Client: The target is a DivIVA domain-containing protein from an unclassified Cellulomonas: MSRPAAQPISAAELRSTAVPRTRWREGYQTDQVDAAVERCVRAIDARAHGQRPELTADDVLALRFASTKFREGYDQDAVDDLLDRVVAALR

The starting nanobody, numbered sequentially, is: QVQLQESGGGLVQPGGSLRLSCAASGDVSRGRKKGWYRQSPGKQRELVATIRKRLPDDHVYSVKGRFTISRENAKNAWYLQMNSLKPEDTGVYYCHARRRAFGESWGQGTQVTVSS

The two are predicted to dock like this:
Amino acid sequence: MSRPAAQPISAAELRSTAVPRTRWREGYQTDQVDAAVERCVRAIDARAHGQRPELTADDVLALRFASTKFREGYDQDAVDDLLDRVVAALR
Amino acid sequence: QVQLQESGGGLVQPGGSLRLSCAASGDVSRGRKKGWYRQSPGKQRELVATIRKRLPDDHVYSVKGRFTISRENAKNAWYLQMNSLKPEDTGVYYCHARRRAFGESWGQGTQVTVSS
Repeated sequence: MSRPAAQPISAAELRSTAVPRTRWREGYQTDQVDAAVERCVRAIDARAHGQRPELTADDVLALRFASTKFREGYDQDAVDDLLDRVVAALR
Repeated sequence: QVQLQESGGGLVQPGGSLRLSCAASGDVSRGRKKGWYRQSPGKQRELVATIRKRLPDDHVYSVKGRFTISRENAKNAWYLQMNSLKPEDTGVYYCHARRRAFGESWGQGTQVTVSS
């Protein structure tokens, strides 16, 4: 049984989304994710206003982050799920 | 449940090459991790190589530079190109996929034998 498609996210919802953190599992480096999310917010806003987004859906699919171990990072599944919703918003 | 099937194993001389293929019966194109493990006689199963969704690819040191993992999402498949094979590479190779913390799948394994 296939997974349901990710639901698009609005710029407003993305701005207000708190990403769960992790300390004891490998996570994503928080500053890199924060910077990527800021770019994603701008891209969704640009598209909503008929402007060319800074990032395409393919650009978001290609985003990579440094890992964290034994220090605080963002939960990888949560970031991946969130960015899948960004991809849906930019398609 | 995703089912995985390996192919491409066999007998090869030292220095030779093989290409393993893993075909998945189910959508793993958006999965978190795809990879290859191996088990040599008398040893525990060990990671060989992985593709991770948003992290760098990872290889065990002994195969770094000799093996290359790749994927073909349109065919729901991933591959292990094995070059400069050594007798120490002999073992059963398993493909592996993880969609989330609970969604691991394993293939049945394909034998790779490197004999002098």

Consultant: Every structure and effect on binding here comes from computation, not experiment.

Client: Is Arg99Asn with Arg100Asn, in the binder's CDR3, likely to harm binding?

Consultant: Yes, likely harmful, so the starting design remains the reference. Both arginines lie near the target's like-charged Arg3, but Arg100 also forms a salt bridge with its Asp81. Asparagine removes the charge and shortens the reach. The mutant cannot be placed reliably, so its contacts are unknown.

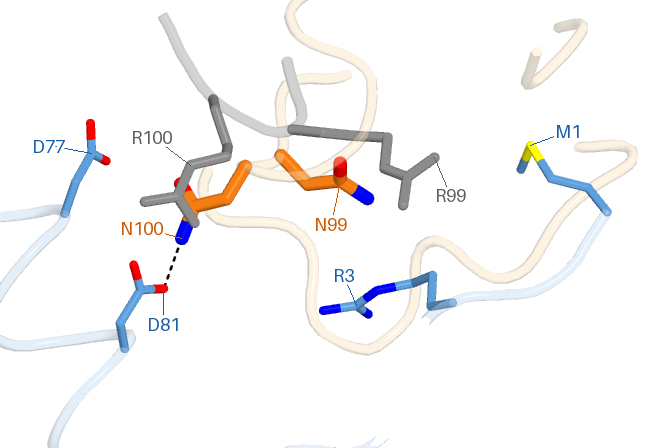
Arg99Asn and Arg100Asn near target Arg3 and Asp81, with old side chains gray, new ones orange and target residues blue. Here and below, any dashes link polar atoms that lie close in one sampled model; a bond that most other predictions lack is treated as absent in the text.

Client: Is binding lower or higher after Arg54Trp in CDR2 with Arg100Gln?

Consultant: Higher, by prediction, and this mutant becomes the reference. Arg54 pairs with the target's Asp80, but sits among its hydrophobic Phe65 and Leu83 and close to its positive Arg64. Tryptophan gives up the salt bridge, keeps hydrogen bonds to the target backbone at Val60 and Phe65, and packs against Leu63, Phe65, Asp80, Leu83 and Asp84. A large neutral ring plausibly suits this greasy pocket. Gln100 hydrogen-bonds to target Asp81 without placing a charge beside Arg3. The pose also shifts, and either substitution could be responsible.

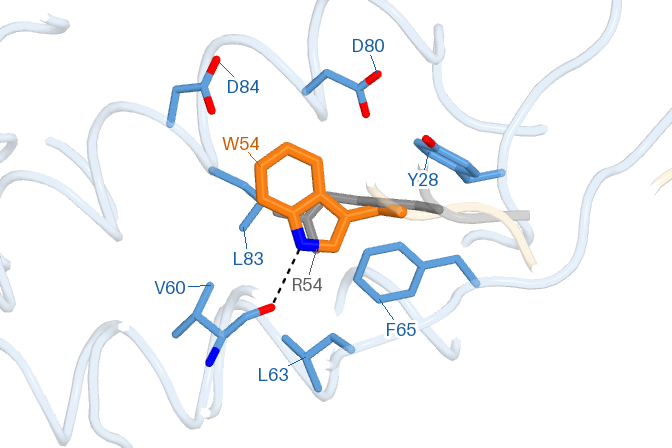
Arg54Trp among target Val60, Leu63, Phe65, Asp80 and Leu83.

Client: Should the mutant with Leu55Val and Pro56Ser in CDR2 be considered a downgrade?

Consultant: No, it is predicted to be essentially a lateral move, and the reference stays. The smaller valine only grazes target Tyr28, which leucine packs against. Serine, unlike proline, has a backbone NH to donate, and it hydrogen-bonds to the backbone of target Phe65. As the pose shifts, binder Arg98 loses its salt bridge to target Asp77. Gains and losses may cancel.

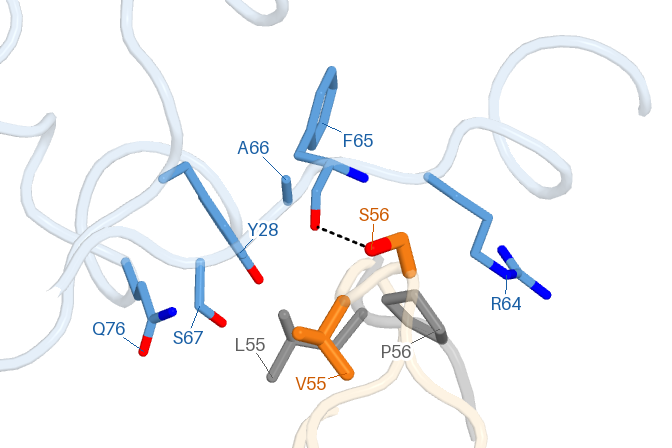
Leu55Val and Pro56Ser beside target Tyr28, Arg64 and Phe65.

Client: Categorise Arg30Glu in CDR1 with Trp54Tyr: affinity-enhancing, reducing or neutral?

Consultant: Affinity-reducing, as modelled. Arg30 rests against target Arg3 despite their like charges, whereas glutamate finds no lasting partner. Tyr54 stays in the pocket and hydrogen-bonds to target Asp84, but loses the bond to Val60's backbone and the packing on Leu63. The smaller ring may fill the site less well.

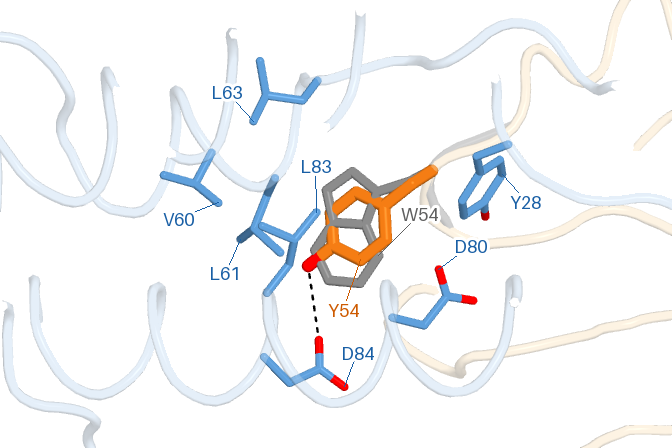
Trp54Tyr near target Val60, Leu63, Leu83 and Asp84.

Client: How's binding affected by Lys33Glu in CDR1 with Phe102His in CDR3?

Consultant: Very negatively, in the prediction. Neither residue at binder position 33 holds a steady contact, and histidine loses only phenylalanine's light touch on target Arg3. The contacts don't explain so large a drop, though a new negative charge may be unwelcome near this aspartate-rich surface.

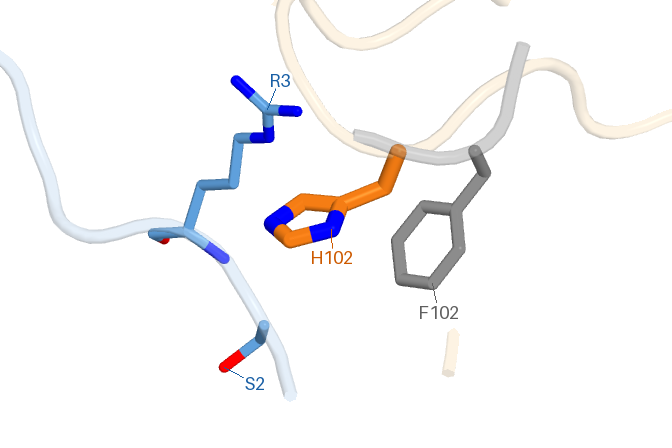
Phe102His near target Ser2 and Arg3.

Client: Is Trp54Tyr with Leu55Tyr likely to be harmful?

Consultant: Yes, likely very harmful. The pair replaces both the pocket-filling tryptophan and the leucine that rests on target Tyr28, and no dependable pose emerges. Tyr54 still docks in its earlier pairing, so the bulky neighbor at 55 may add to the trouble.

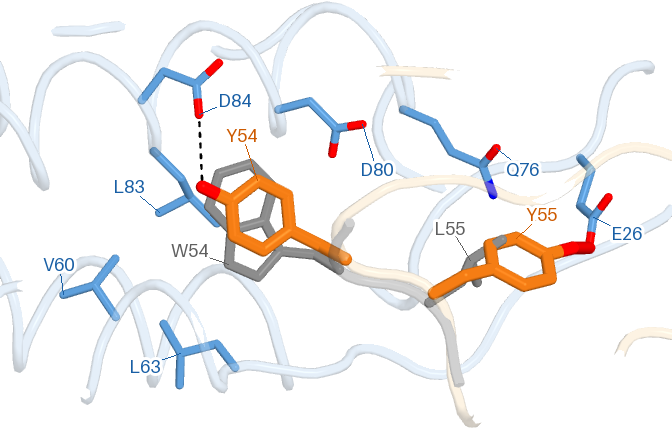
Trp54Tyr and Leu55Tyr with target Val60, Leu63, Gln76 and Leu83.

Client: Is binding lower or higher after Lys33Asn with His59Trp in CDR2?

Consultant: Predicted binding is lower. Asn33 gains a hydrogen bond to target Asp80, while Trp59 keeps histidine's bond to target Ser67 and adds packing there and on Glu26. However, binder Arg32 stops packing against target Asp80 and Asp81, and binder Gln100 loses its bond to Asp81. Those losses may outweigh the local gains.

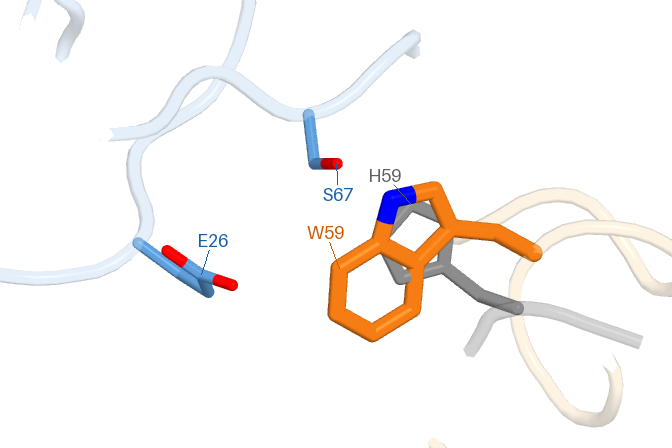
His59Trp beside target Glu26 and Ser67.

Client: Should we regard Arg52Tyr in CDR2 with Pro56Ser as a downgrade?

Consultant: No, it is a predicted upgrade and the new reference. Tyr52 trades arginine's salt bridges to target Asp77 and Asp80 for packing on Gln76 and Asp77 and a hydrogen bond to Asp77. Ser56 again bonds to the backbone of target Phe65. In the shifted pose, binder Lys33 takes over pairing with Asp77, which may make Arg52's charge dispensable. Ser56 brought no net gain alongside Val55, so the benefit may depend on Tyr52, on keeping Leu55, or both.

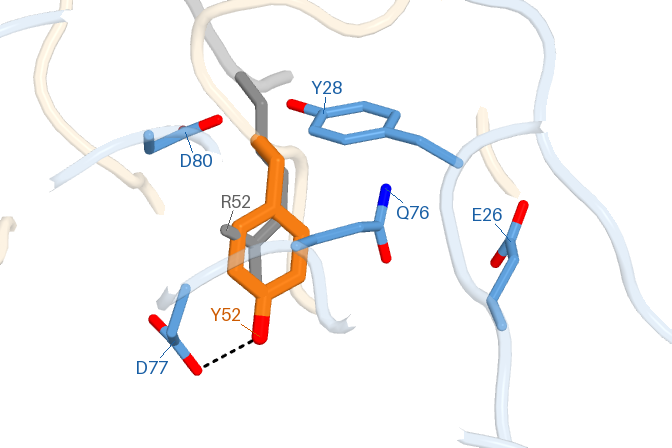
Arg52Tyr near target Gln76, Asp77 and Asp80.

Client: How would you categorise Lys33Arg with Gln100Phe?

Consultant: As affinity-reducing, by computation. Arg33 preserves lysine's salt bridge to target Asp77. Gln100 now only brushes target Ala6, Asp81 and Asp84, and phenylalanine brushes just Asp84. A hydrophobic ring may suit these acidic surroundings poorly, but the contacts change too little to settle it.

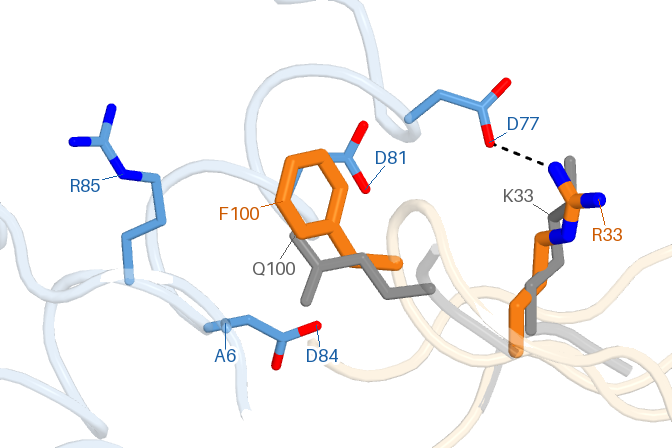
Lys33Arg and Gln100Phe near target Asp77, Asp81 and Asp84.

Client: How's binding affected by Leu55Ile with Phe102Arg?

Consultant: Negatively, the prediction says. Isoleucine still packs on target Tyr28 and Ser67 but loses leucine's backbone hydrogen bond to Tyr28. Phe102 now lies against target Arg3 and Pro4. Arginine there makes a backbone hydrogen bond to Arg3 but lets go of Pro4, a natural partner for an aromatic ring.

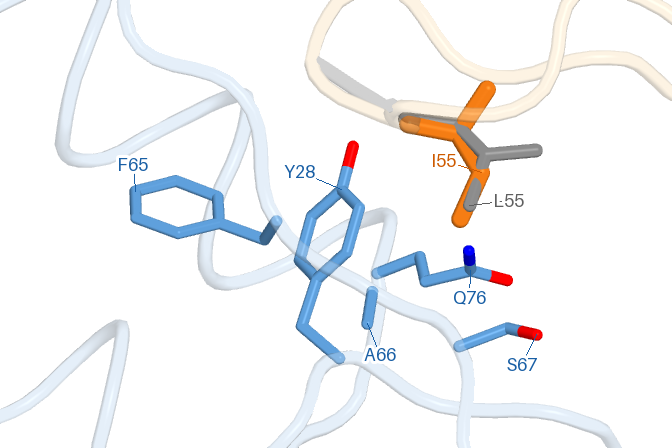
Leu55Ile beside target Tyr28 and Ser67.

Client: Is Lys53Ile with Ser56Ala, both in CDR2, likely to do harm?

Consultant: Yes, likely harmful. Isoleucine cannot keep lysine's salt bridge to target Asp84, and its backbone hydrogen bond goes to Arg64 instead of Asp80. Alanine retains the backbone-to-backbone bond with target Phe65 but lacks the hydroxyl for serine's additional bond. Binder Trp54 and Leu55 also lose backbone bonds to target Tyr28, suggesting the loop sits less snugly.

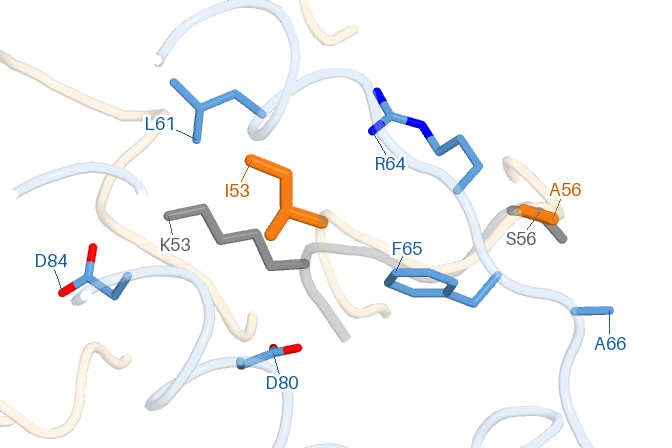
Lys53Ile and Ser56Ala near target Arg64, Phe65, Asp80 and Asp84.

Client: Is binding lower or higher after Asp27Glu in CDR1 with Leu55Tyr?

Consultant: Much lower, as computed. Asp27 forms a salt bridge with target Arg3, which the longer glutamate loses despite carrying the same charge. Tyr55 keeps contact with target Ser67 but gives up both packing and hydrogen bonding with Tyr28. Both mutants carrying Tyr55 fare very poorly, hinting that the ring is a bad fit.

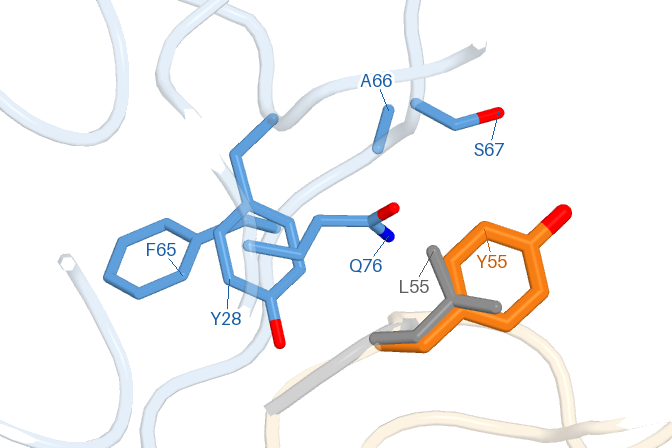
Leu55Tyr near target Tyr28 and Ser67.

Client: Would Ser56Thr with Phe102Leu count as a downgrade?

Consultant: Yes, a predicted downgrade. Threonine preserves serine's hydrogen bonds to target Phe65 but no longer packs on Arg64. Leucine merely skims target Pro4 and Ala5, where phenylalanine lies against Arg3 and Pro4. Both keep their general chemistry, so shape may be what matters.

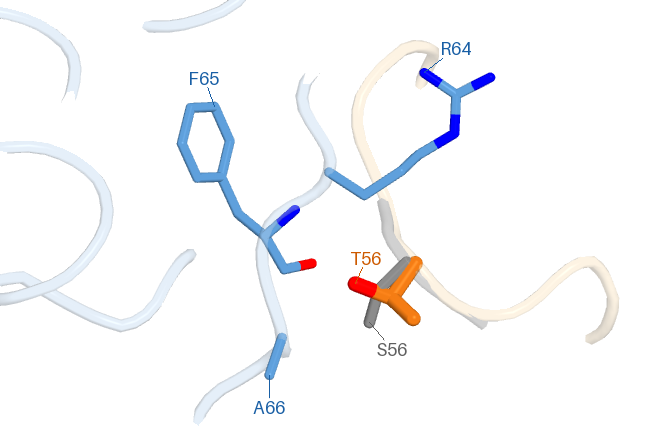
Ser56Thr beside target Arg64 and Phe65.

Client: Categorise Lys53Ile with Leu55Gly.

Consultant: Strongly affinity-reducing, by prediction. The pair removes the charge that meets target Asp84 and the side chain that covers target Tyr28. Glycine may also loosen the loop carrying binder Trp54, but with no trustworthy pose for the mutant, that is conjecture.

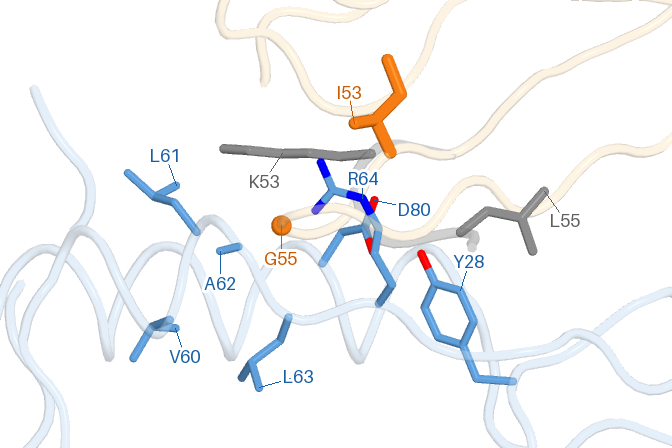
Lys53Ile and Leu55Gly, overlaid on the reference pose, near target Tyr28, Arg64 and Asp80.

Client: How's binding affected by Arg32Leu with Lys33Arg, both in CDR1?

Consultant: Positively, as modelled, and this becomes the reference. Arg32 has no stable partner by now, whereas leucine packs against target Asp80 and Asp84; even acidic residues offer carbon atoms to lean on. Arg33 keeps the salt bridge to target Asp77 and adds packing there. Binder Trp54 gains packing on target Tyr28, though binder Lys53 loses its bridge to Asp84. Arg33 also appears in a poorer mutant, beside Phe100, so it cannot be credited alone.

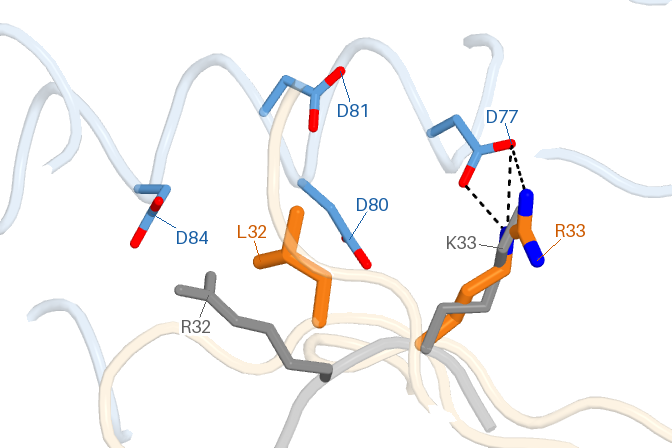
Arg32Leu and Lys33Arg against target Asp77, Asp80 and Asp84.

Client: Is Arg30Leu with Lys53Ile likely to be harmful?

Consultant: Yes, likely harmful. Arg30 packs on target Arg3 and hydrogen-bonds to the backbone of Pro4, while leucine only grazes target Leu61 and Arg91. Ile53 keeps the backbone bond to target Asp80 and adds packing, but removes a positive charge near the aspartates. This pair alone cannot show which change costs more.

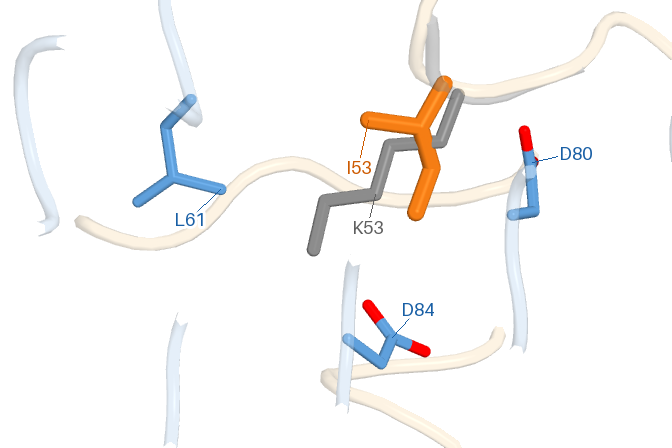
Lys53Ile near target Leu61, Asp80 and Asp84.

Client: Is binding lower or higher after Gln100Phe with Ala101Gly in CDR3?

Consultant: Lower, in the prediction. Phe100 packs on target Ala6, Asp81, Asp84 and Arg85, far more closely than glutamine, and Gly101 gains a backbone bond to target Ala5. But binder Arg98 loses its salt bridge to target Asp77. That loss, or the cost of covering charged groups with a nonpolar ring, may outweigh the added contact.

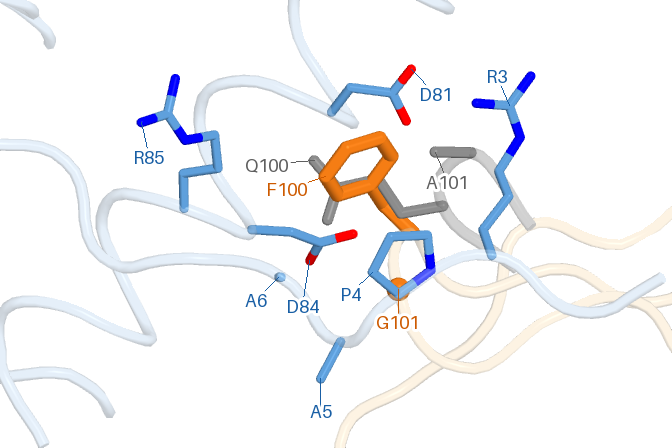
Gln100Phe and Ala101Gly near target Ala5, Ala6, Asp81, Asp84 and Arg85.

Client: Should Arg30Leu with Leu55Val be considered a downgrade?

Consultant: No, predicted binding is about level, and the reference stays. Leu30 exchanges the target's Arg3 and Pro4 for packing on Arg91. Val55 keeps the packing and backbone bond with target Tyr28 but loses Ser67, which binder Asp57 picks up. Binder Lys53 regains its bridge to target Asp84. Since Leu30 is tolerated here, Ile53 looks the likelier liability in their earlier pairing.

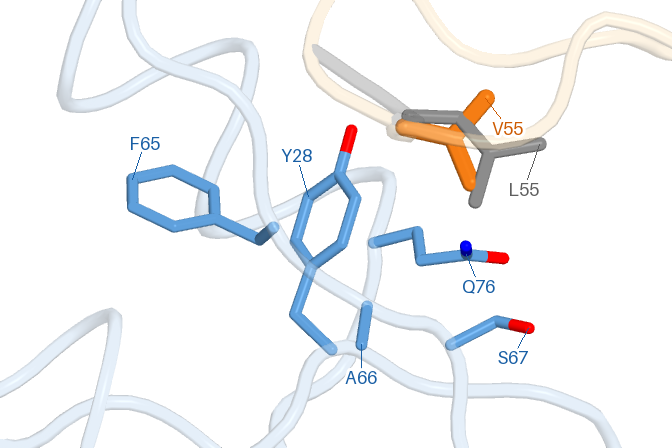
Leu55Val beside target Tyr28 and Ser67.

Client: How would you categorise Lys53Ile with Ala101Gly?

Consultant: As affinity-reducing, by computation. Ile53 again keeps the backbone bond and adds packing on target Asp80, while Gly101 makes only glancing contacts where alanine has no steady ones. Binder Arg98 loses its bridge to target Asp77, as in the other Gly101 mutant, and approaches the like-charged Arg3. A more flexible CDR3 may position that arginine less well.

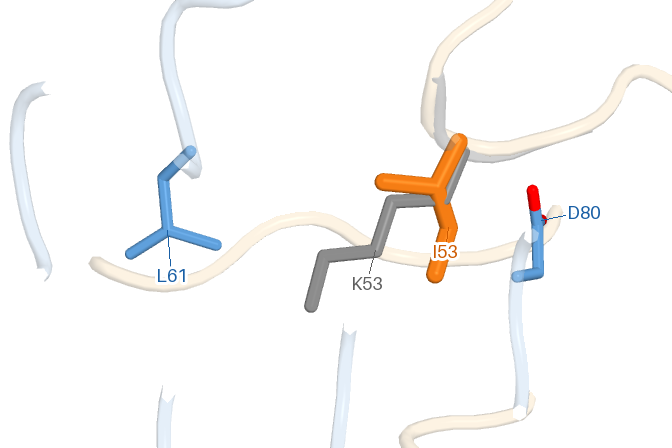
Lys53Ile near target Leu61 and Asp80.

Client: Which design is best overall, and what does this target want?

Consultant: The reference carrying Arg32Leu, Lys33Arg, Arg52Tyr, Arg54Trp, Pro56Ser and Arg100Gln, which has a confidently modelled interface and is predicted to bind far better than the start: QVQLQESGGGLVQPGGSLRLSCAASGDVSRGLRKGWYRQSPGKQRELVATIYKWLSDDHVYSVKGRFTISRENAKNAWYLQMNSLKPEDTGVYYCHARRQAFGESWGQGTQVTVSS

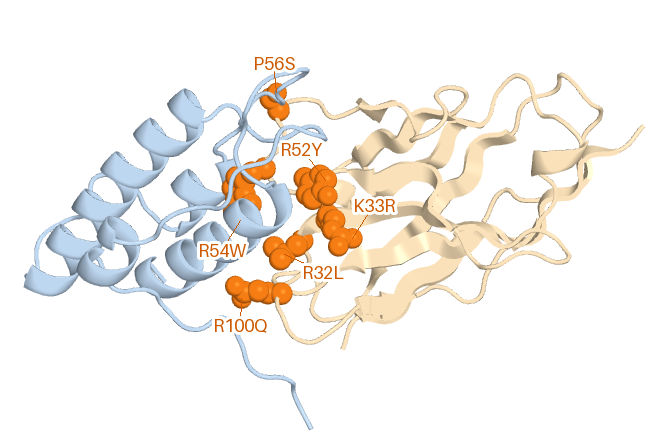
The final complex, with the target pale blue, the binder pale orange and side chains that differ from the start as orange spheres.

Consultant: The predictions favor an interface centered on CDR2. Binder Trp54 fills the pocket formed by target Tyr28, Leu61, Leu63, Phe65, Asp80 and Leu83. Beside it, position 55 suits leucine or valine against target Tyr28, and 56 a small serine bonding to the backbone of target Phe65.

Along the target's acidic helix, they favor a mix of charge and packing: binder Arg33 and Arg98 pair with target Asp77, Arg98 also reaches Asp81, binder Tyr52 rests on Gln76 and Asp77, and binder Leu32 on Asp80 and Asp84. They also favor keeping the binder's Asp27, Lys53, Ala101 and Phe102, with glutamine at 100.

They disfavor tyrosine at binder position 54 or 55, glycine at 55 or 101, glutamate at 30 or 33, isoleucine at 53 and phenylalanine at 100. Every substitution comes paired with another, so these individual preferences remain inferences.